The starting design is a 93-residue minibinder set against a bacterial HTH cro/C1-type domain-containing protein.

Target sequence: MAVSADEHRIACHLDRLLAARGMTLAHLAALVGVTVANLSVLKNGRAKAVRFSTLTAICDVLECTPGDLLTVLPKDGAGNGTSADPE

Starting binder: NSEAALEALAETIEEIIELAFDVFSNPALYKKFEPSSAAERRLLELFDDFLKSDAAFDEEADREFDRASKAILFSMSQKDLEDFRRRLARALQ

The binder's Phe21 (helix 1), Phe50 (helix 3) and Phe65 (helix 4) gather around target Ala37, with Phe21 and Phe50 also covering target Val41. Binder Glu18 and Asp22 form salt bridges with target Lys43, while the loop after helix 3 reaches target Lys48 and Arg51.

All structures and binding effects here come from computer prediction, not laboratory measurement. Each mutant changes binder residues in the best design so far and is judged against it.

Q: Is p.Glu7Ala with p.Phe50Tyr an upgrade?

A: Yes, a predicted upgrade, and both mutations carry forward. Tyr50 keeps the ring's packing against target Ala37 and Val41, and its hydroxyl allows a new hydrogen bond to the backbone of target Asn38. Position 7 makes no lasting target contact either way. Tyrosine is the likelier contributor, though its effect is not isolated.

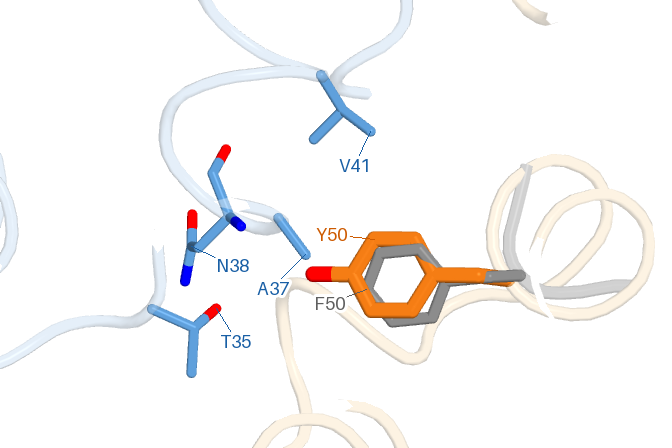
The p.Phe50Tyr site near target Ala37, Asn38 and Val41, with the old side chain gray, the new one orange and target residues blue. Only one of the repeated predictions is pictured each time, with dashes for its possible hydrogen bonds; the discussion ignores those that don't recur across predictions.

Q: Statement: p.Phe21Thr with p.Asp66Ser would impair recognition of the target. True?

A: True, predicted recognition is severely impaired. Phe21 spans target Ala37, Ser40 and Val41, but the smaller threonine reaches only Ser40. Ser66 still touches target Thr35, so the uncovered nonpolar patch is the more plausible cause.

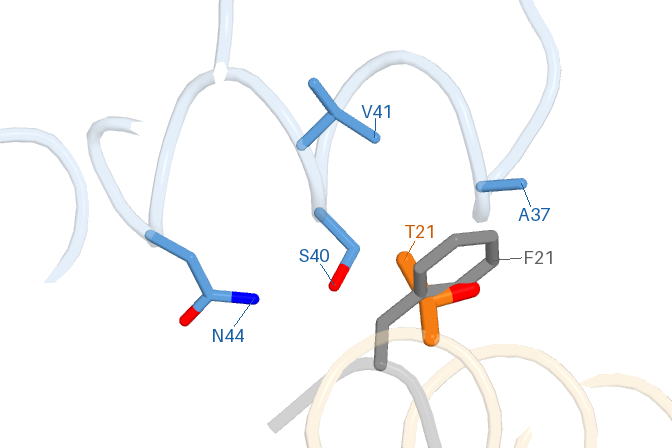
The p.Phe21Thr site with target Ala37, Ser40 and Val41.

Q: What do p.Phe21Arg and p.Tyr50Asp mean for target engagement?

A: Far weaker predicted engagement, with no reliable placement of the binder. Both rings covering target Ala37 and Val41 give way to charged groups, which are costly to bury against nonpolar side chains.

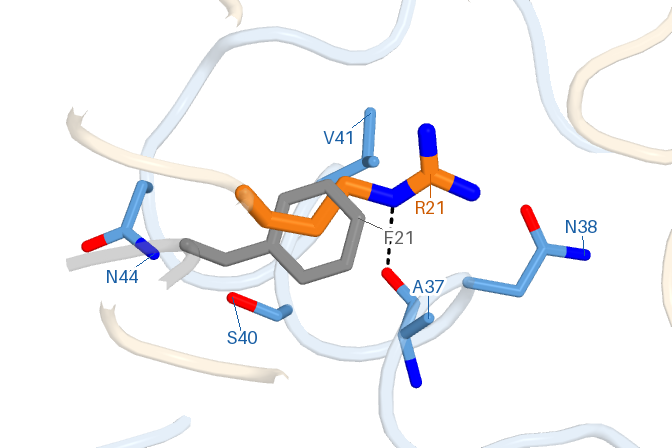
The p.Phe21Arg site with target Ala37, Ser40 and Val41.

Q: Is p.Ile17Glu with p.Phe21Asn an upgrade?

A: No, a steep predicted downgrade, and the binding arrangement becomes uncertain. Ile17 grazes target Val36 and Ala37, beside the patch Phe21 covers. Making both positions polar probably spoils helix 1's hydrophobic face.

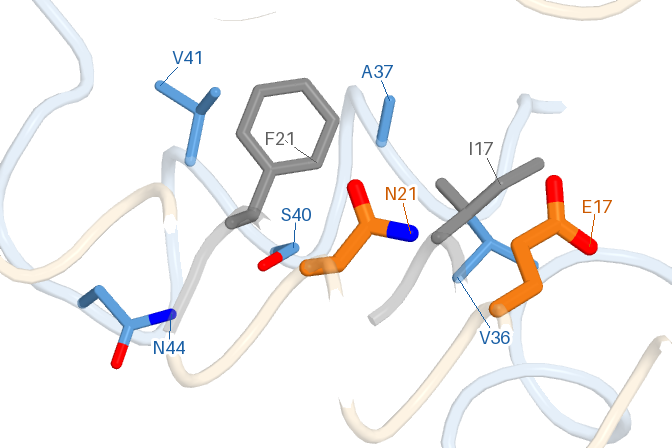
The p.Ile17Glu and p.Phe21Asn sites with target Val36, Ala37 and Val41.

Q: Would p.Phe21Met with p.Asp62Tyr impair recognition?

A: Yes, severely, according to the prediction, which finds no dependable complex. Methionine is nonpolar but lacks the flat ring that rests on target Ala37 and Val41. In helix 4, bulky tyrosine replaces an aspartate hydrogen-bonded to target Thr35. Either could be responsible.

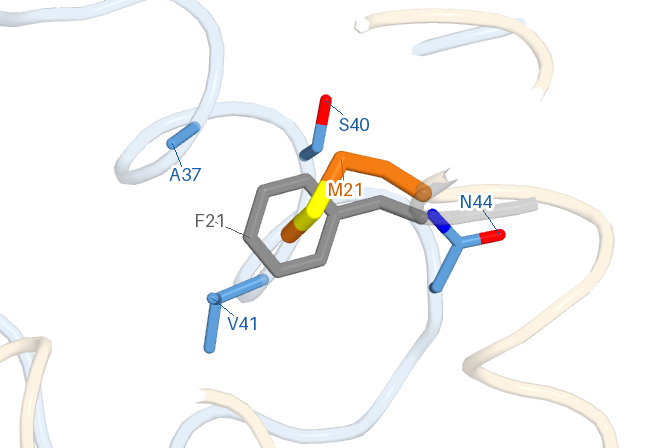
The p.Phe21Met site with target Ala37, Ser40 and Val41.

Q: Predict the consequence of p.Phe21Trp with p.Tyr50Met for engagement.

A: Probably much weaker engagement, and the binder's position is unresolved. Tryptophan may be too large for Phe21's place, while methionine gives up Tyr50's ring and its bond to target Asn38. Hydrophobicity alone seems insufficient here.

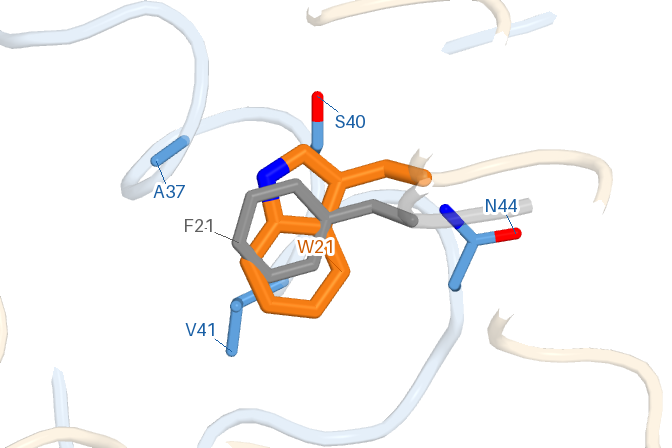
The p.Phe21Trp site with target Ala37, Ser40 and Val41.

Q: Is p.Ile17Arg with p.Phe24Ser an upgrade?

A: No, a major predicted downgrade, with no trustworthy docking. Ile17 only brushes target Val36 and Ala37, and Phe24 target Arg46, so lost contacts explain little. These hydrophobic helix 1 residues may also support the binder's fold.

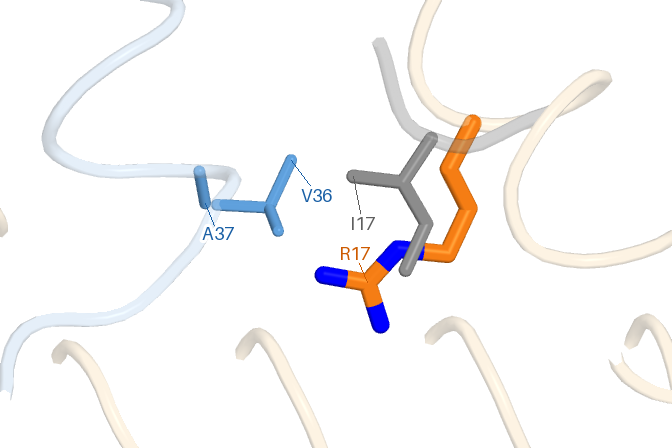
The p.Ile17Arg site with target Val36 and Ala37.

Q: Statement: p.Ser25Asn with p.Glu59Asp would impair recognition. True?

A: True, modelled recognition suffers. Like serine, Asn25 lies against target Asn44 and Arg46, though its hydrogen bond to Arg46 no longer uses the binder's backbone. Asp59, in helix 4, turns a faint contact with target Arg51 into a salt bridge. The contacts offer no clear reason for the decline.

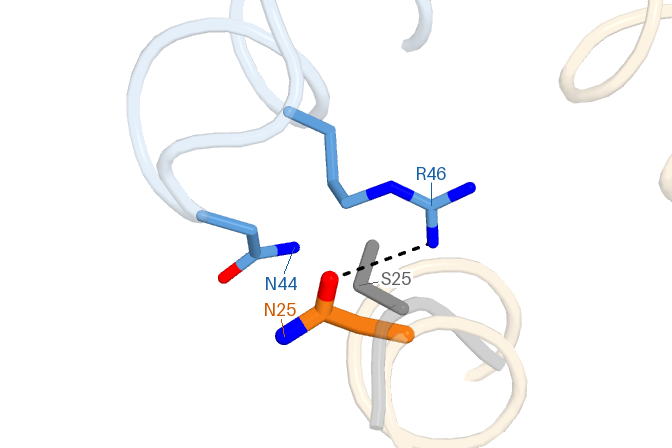
The p.Ser25Asn site with target Asn44 and Arg46.

Q: How would p.Asp22Glu with p.Asp66Ala affect engagement?

A: Engagement is expected to fall sharply. Glu22 merely rests against target Asn44, losing aspartate's hydrogen bond to it and the salt bridge with target Lys43. Ala66 largely lets go of target Thr35. Glutamate keeps the charge, but its extra carbon probably misplaces it.

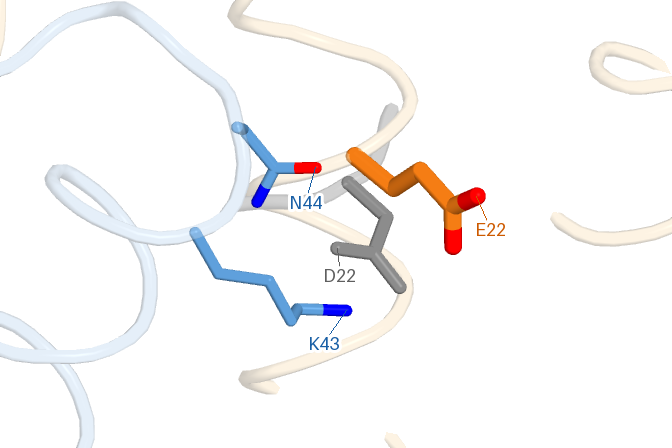
The p.Asp22Glu site with target Lys43 and Asn44.

Q: Is p.Ser25Tyr with p.Ser53Trp an upgrade?

A: No, a large predicted downgrade. Tyr25 still meets target Asn44 and Arg46, but the backbone hydrogen bond to Arg46 disappears. Trp53 loses serine's light touch on target Lys48. Bulk may prevent a close approach to this target loop.

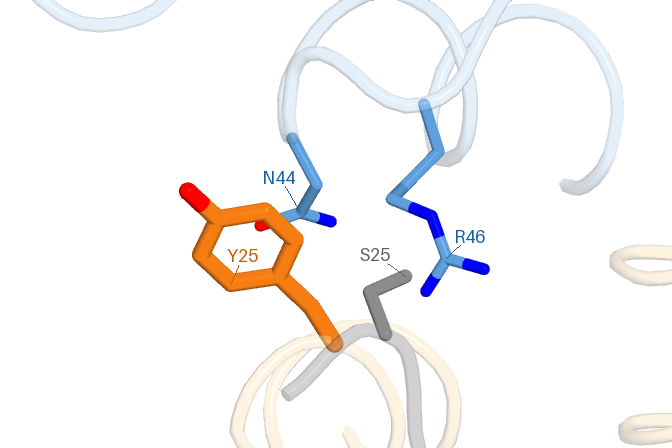
The p.Ser25Tyr site with target Asn44 and Arg46.

Q: Would p.Phe21Val with p.Asp62Glu impair recognition?

A: Yes, the model predicts poorer recognition. Val21 retains contact with target Ala37, Ser40 and Val41, and Glu62 hydrogen-bonds to target Asn38 as well as Thr35. However, binder Leu51 leaves target Arg46, and binder Ala56 loses its backbone bond to Asn38. Valine's preserved nonpolar packing may explain why the decline is milder than in earlier Phe21 mutants.

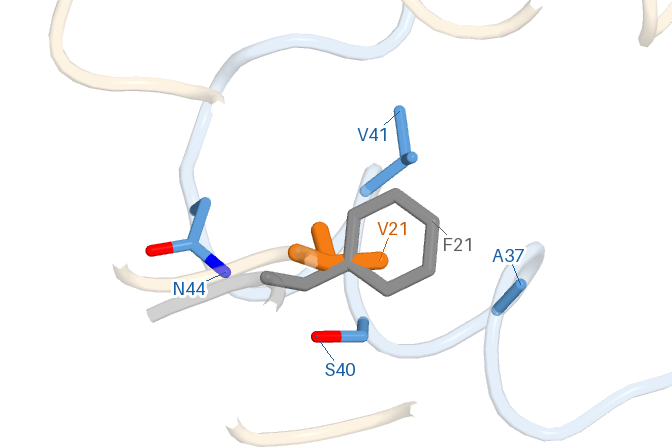
The p.Phe21Val site with target Ala37, Ser40 and Val41.

Q: Predict the consequence of p.Glu14Leu with p.Asp54Gly for engagement.

A: Probably stronger engagement, and both mutations carry forward. In helix 1, Leu14 settles against nonpolar target Ala26 and Val36, which glutamate only skims in the preceding design, and binder Ile17 closes onto target Ala37. Flexible Gly54 trades a salt bridge with target Lys48 for a hydrogen bond between their backbones. These gains apparently outweigh losing Tyr50's bond to target Asn38 and Asp62's hold on target Thr35, though neither mutation can be credited alone.

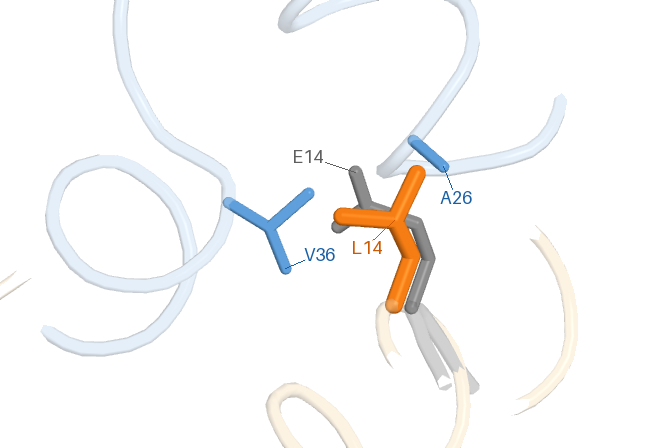
The p.Glu14Leu site with target Ala26 and Val36.

Q: Is p.Tyr50Phe with p.Leu51Met an upgrade?

A: No, a predicted downgrade. Tyr50 lies against target Ala37, Asn38 and Val41, whereas phenylalanine keeps only Val41. Met51 also loosens leucine's contact with target Arg46. Thinner packing along helix 3 is the likely cost.

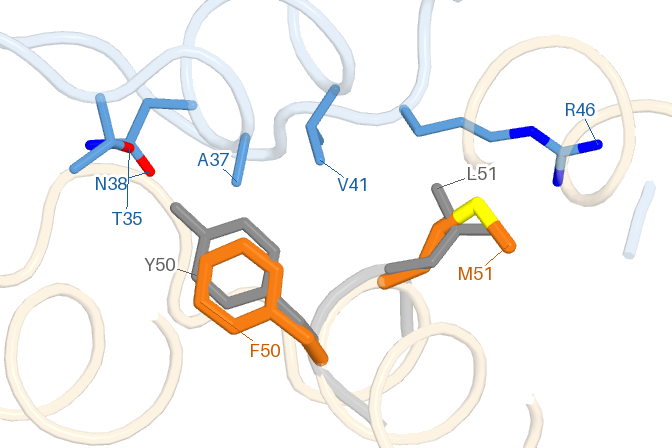
The p.Tyr50Phe and p.Leu51Met sites with target Ala37, Asn38, Val41 and Arg46.

Q: Statement: p.Glu18Leu with p.Phe24Ala would impair recognition. True?

A: True, computed recognition drops steeply. Leu18 shifts from target Leu25 to Val36 and cannot form glutamate's salt bridge with target Lys43. Ala24 loses a faint contact with target Arg46. The missing charge, the missing ring or both could be responsible.

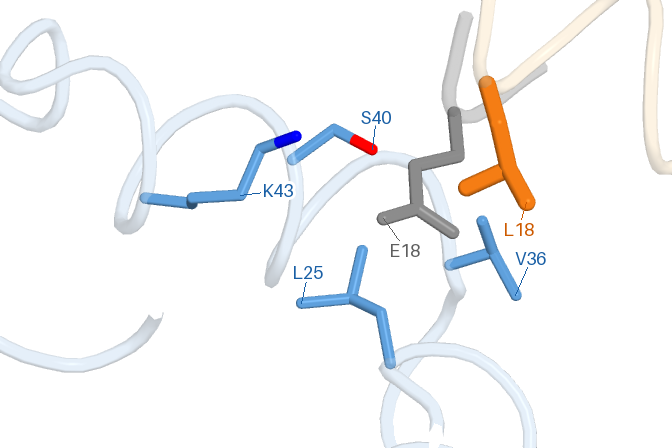
The p.Glu18Leu site with target Leu25, Val36 and Lys43.

Q: What do p.Leu51Val and p.Ala55Gly mean for engagement?

A: Probably weaker engagement. Val51 still meets target Arg46, but Gly55 lacks the methyl group that alanine presses against target Val41. That gap, or a floppier binder loop, could account for the loss.

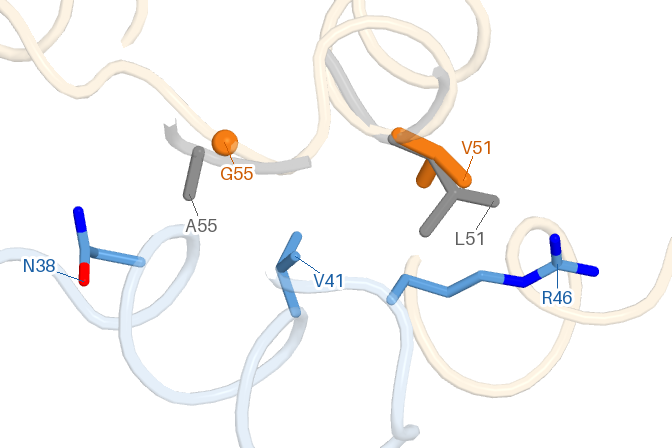
The p.Leu51Val and p.Ala55Gly sites with target Val41 and Arg46.

Q: Is p.Leu51Val with p.Phe57Tyr an upgrade?

A: No, the prediction is a downgrade. Tyr57 keeps the backbone bond to target Arg51, adds packing along target Ala47, Lys48 and Ala49, and hydrogen-bonds to Lys48's backbone. Yet binder Lys52 loses its own bond to Lys48, and Val51 only grazes target Val41 and Arg46. New contacts can come at the expense of existing ones.

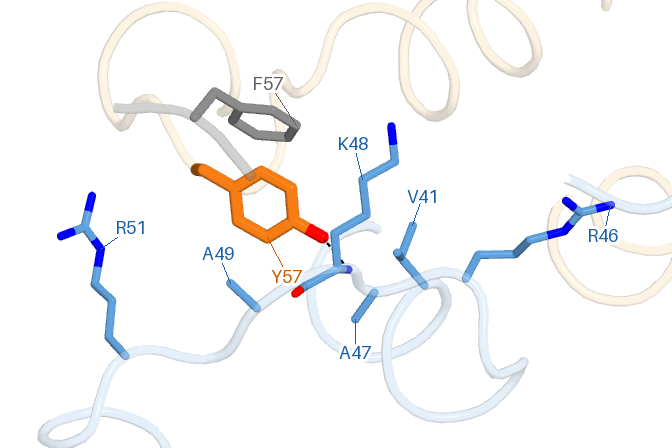
The p.Phe57Tyr site with target Ala47, Lys48, Ala49 and Arg51.

Q: Would p.Leu51Val with p.Gln78Pro impair recognition?

A: Yes, predicted recognition declines. Val51 maintains contact with target Arg46, and position 78 has no persistent target contact before or after, leaving the result unexplained by contacts. Proline may disturb helix 5, or valine may suit helix 3 less than leucine does.

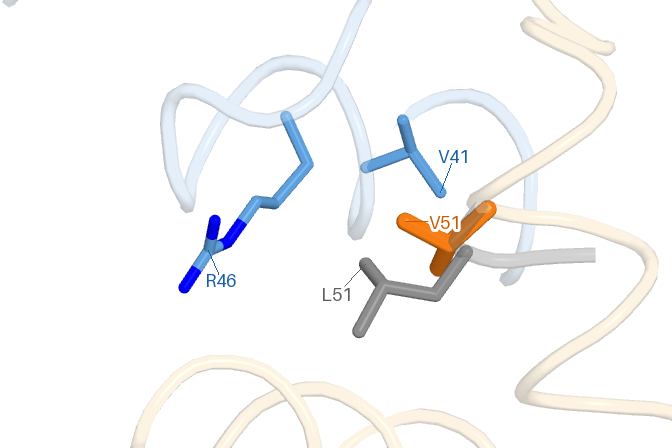
The p.Leu51Val site with target Val41 and Arg46.

Q: Predict the consequence of p.Phe21Val with p.Phe57Tyr for engagement.

A: Probably weaker engagement. Val21 keeps phenylalanine's partners, and Tyr57 again lines target Ala47 through Ala49. However, backbone bonds from position 57 to target Arg51 and from binder Lys52 to target Lys48 vanish, as does Leu51's packing on target Arg46. A poorer fit along the target loop seems plausible.

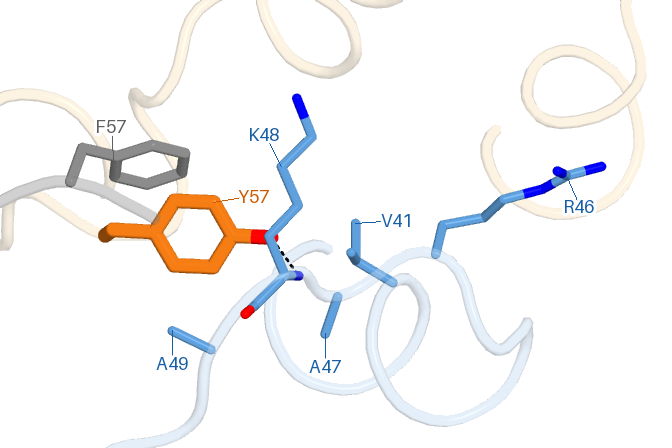
The p.Phe57Tyr site with target Ala47, Lys48 and Ala49.

Q: Is p.Lys52Tyr with p.Phe65Val an upgrade?

A: No, a heavy predicted downgrade. Tyr52 loses the backbone bond to target Lys48 and just brushes target Arg46. Val65 scarcely reaches target Ala37, while binder Leu14 and Ile17 slip off target Val36 and Ala37, respectively. Phe65's ring may brace this whole hydrophobic cluster.

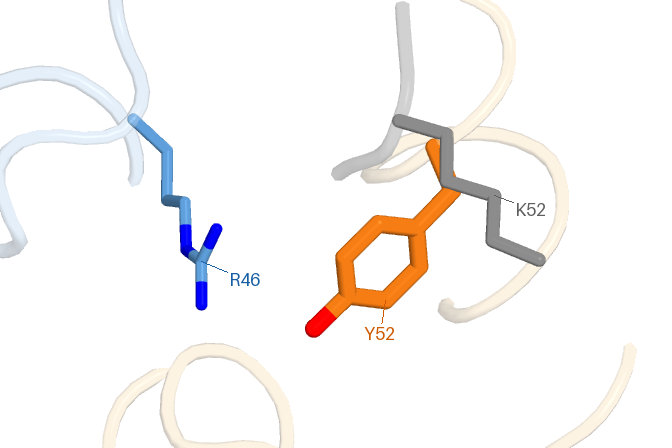
The p.Lys52Tyr site with target Arg46.

The best design overall carries p.Glu7Ala, p.Glu14Leu, p.Phe50Tyr and p.Asp54Gly. It is predicted to bind better than the start, with a confidently modelled interface.

Final binder: NSEAALAALAETILEIIELAFDVFSNPALYKKFEPSSAAERRLLELFDDYLKSGAAFDEEADREFDRASKAILFSMSQKDLEDFRRRLARALQ

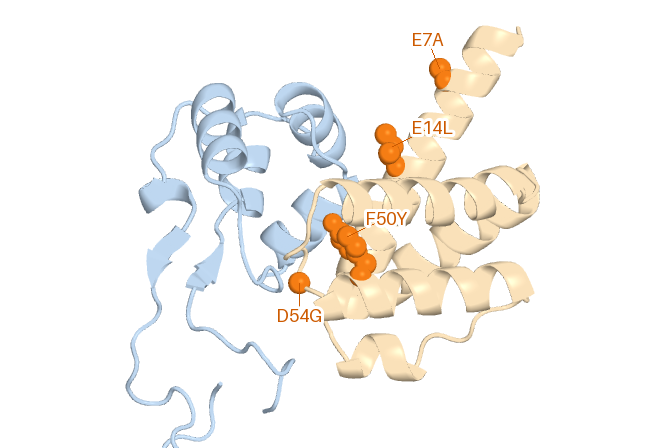
The final complex, with the target pale blue, the binder pale orange and side chains differing from the start as orange spheres.

What does this target want from a binder? Because mutations come in pairs, individual preferences remain inferences. The predictions favor a fitted hydrophobic cover over target Ala26, Val36, Ala37 and Val41: rings at binder Phe21, Tyr50 and Phe65, supported by aliphatic Leu14, Ile17 and Ala55. Beside it, they favor acidic Glu18 and the short Asp22 facing target Lys43. Along the target loop, they favor small Ser25, Leu51 against target Arg46, and backbone hydrogen bonds from Lys52, Gly54 and Phe57 to target Lys48 and Arg51.

The predictions argue against replacing Phe21, making Ile17 charged, removing Phe24's ring, lengthening Asp22, enlarging Ser25 or shrinking Leu51 and Phe65. Added contacts are best avoided when they displace the packing and backbone bonds already in place.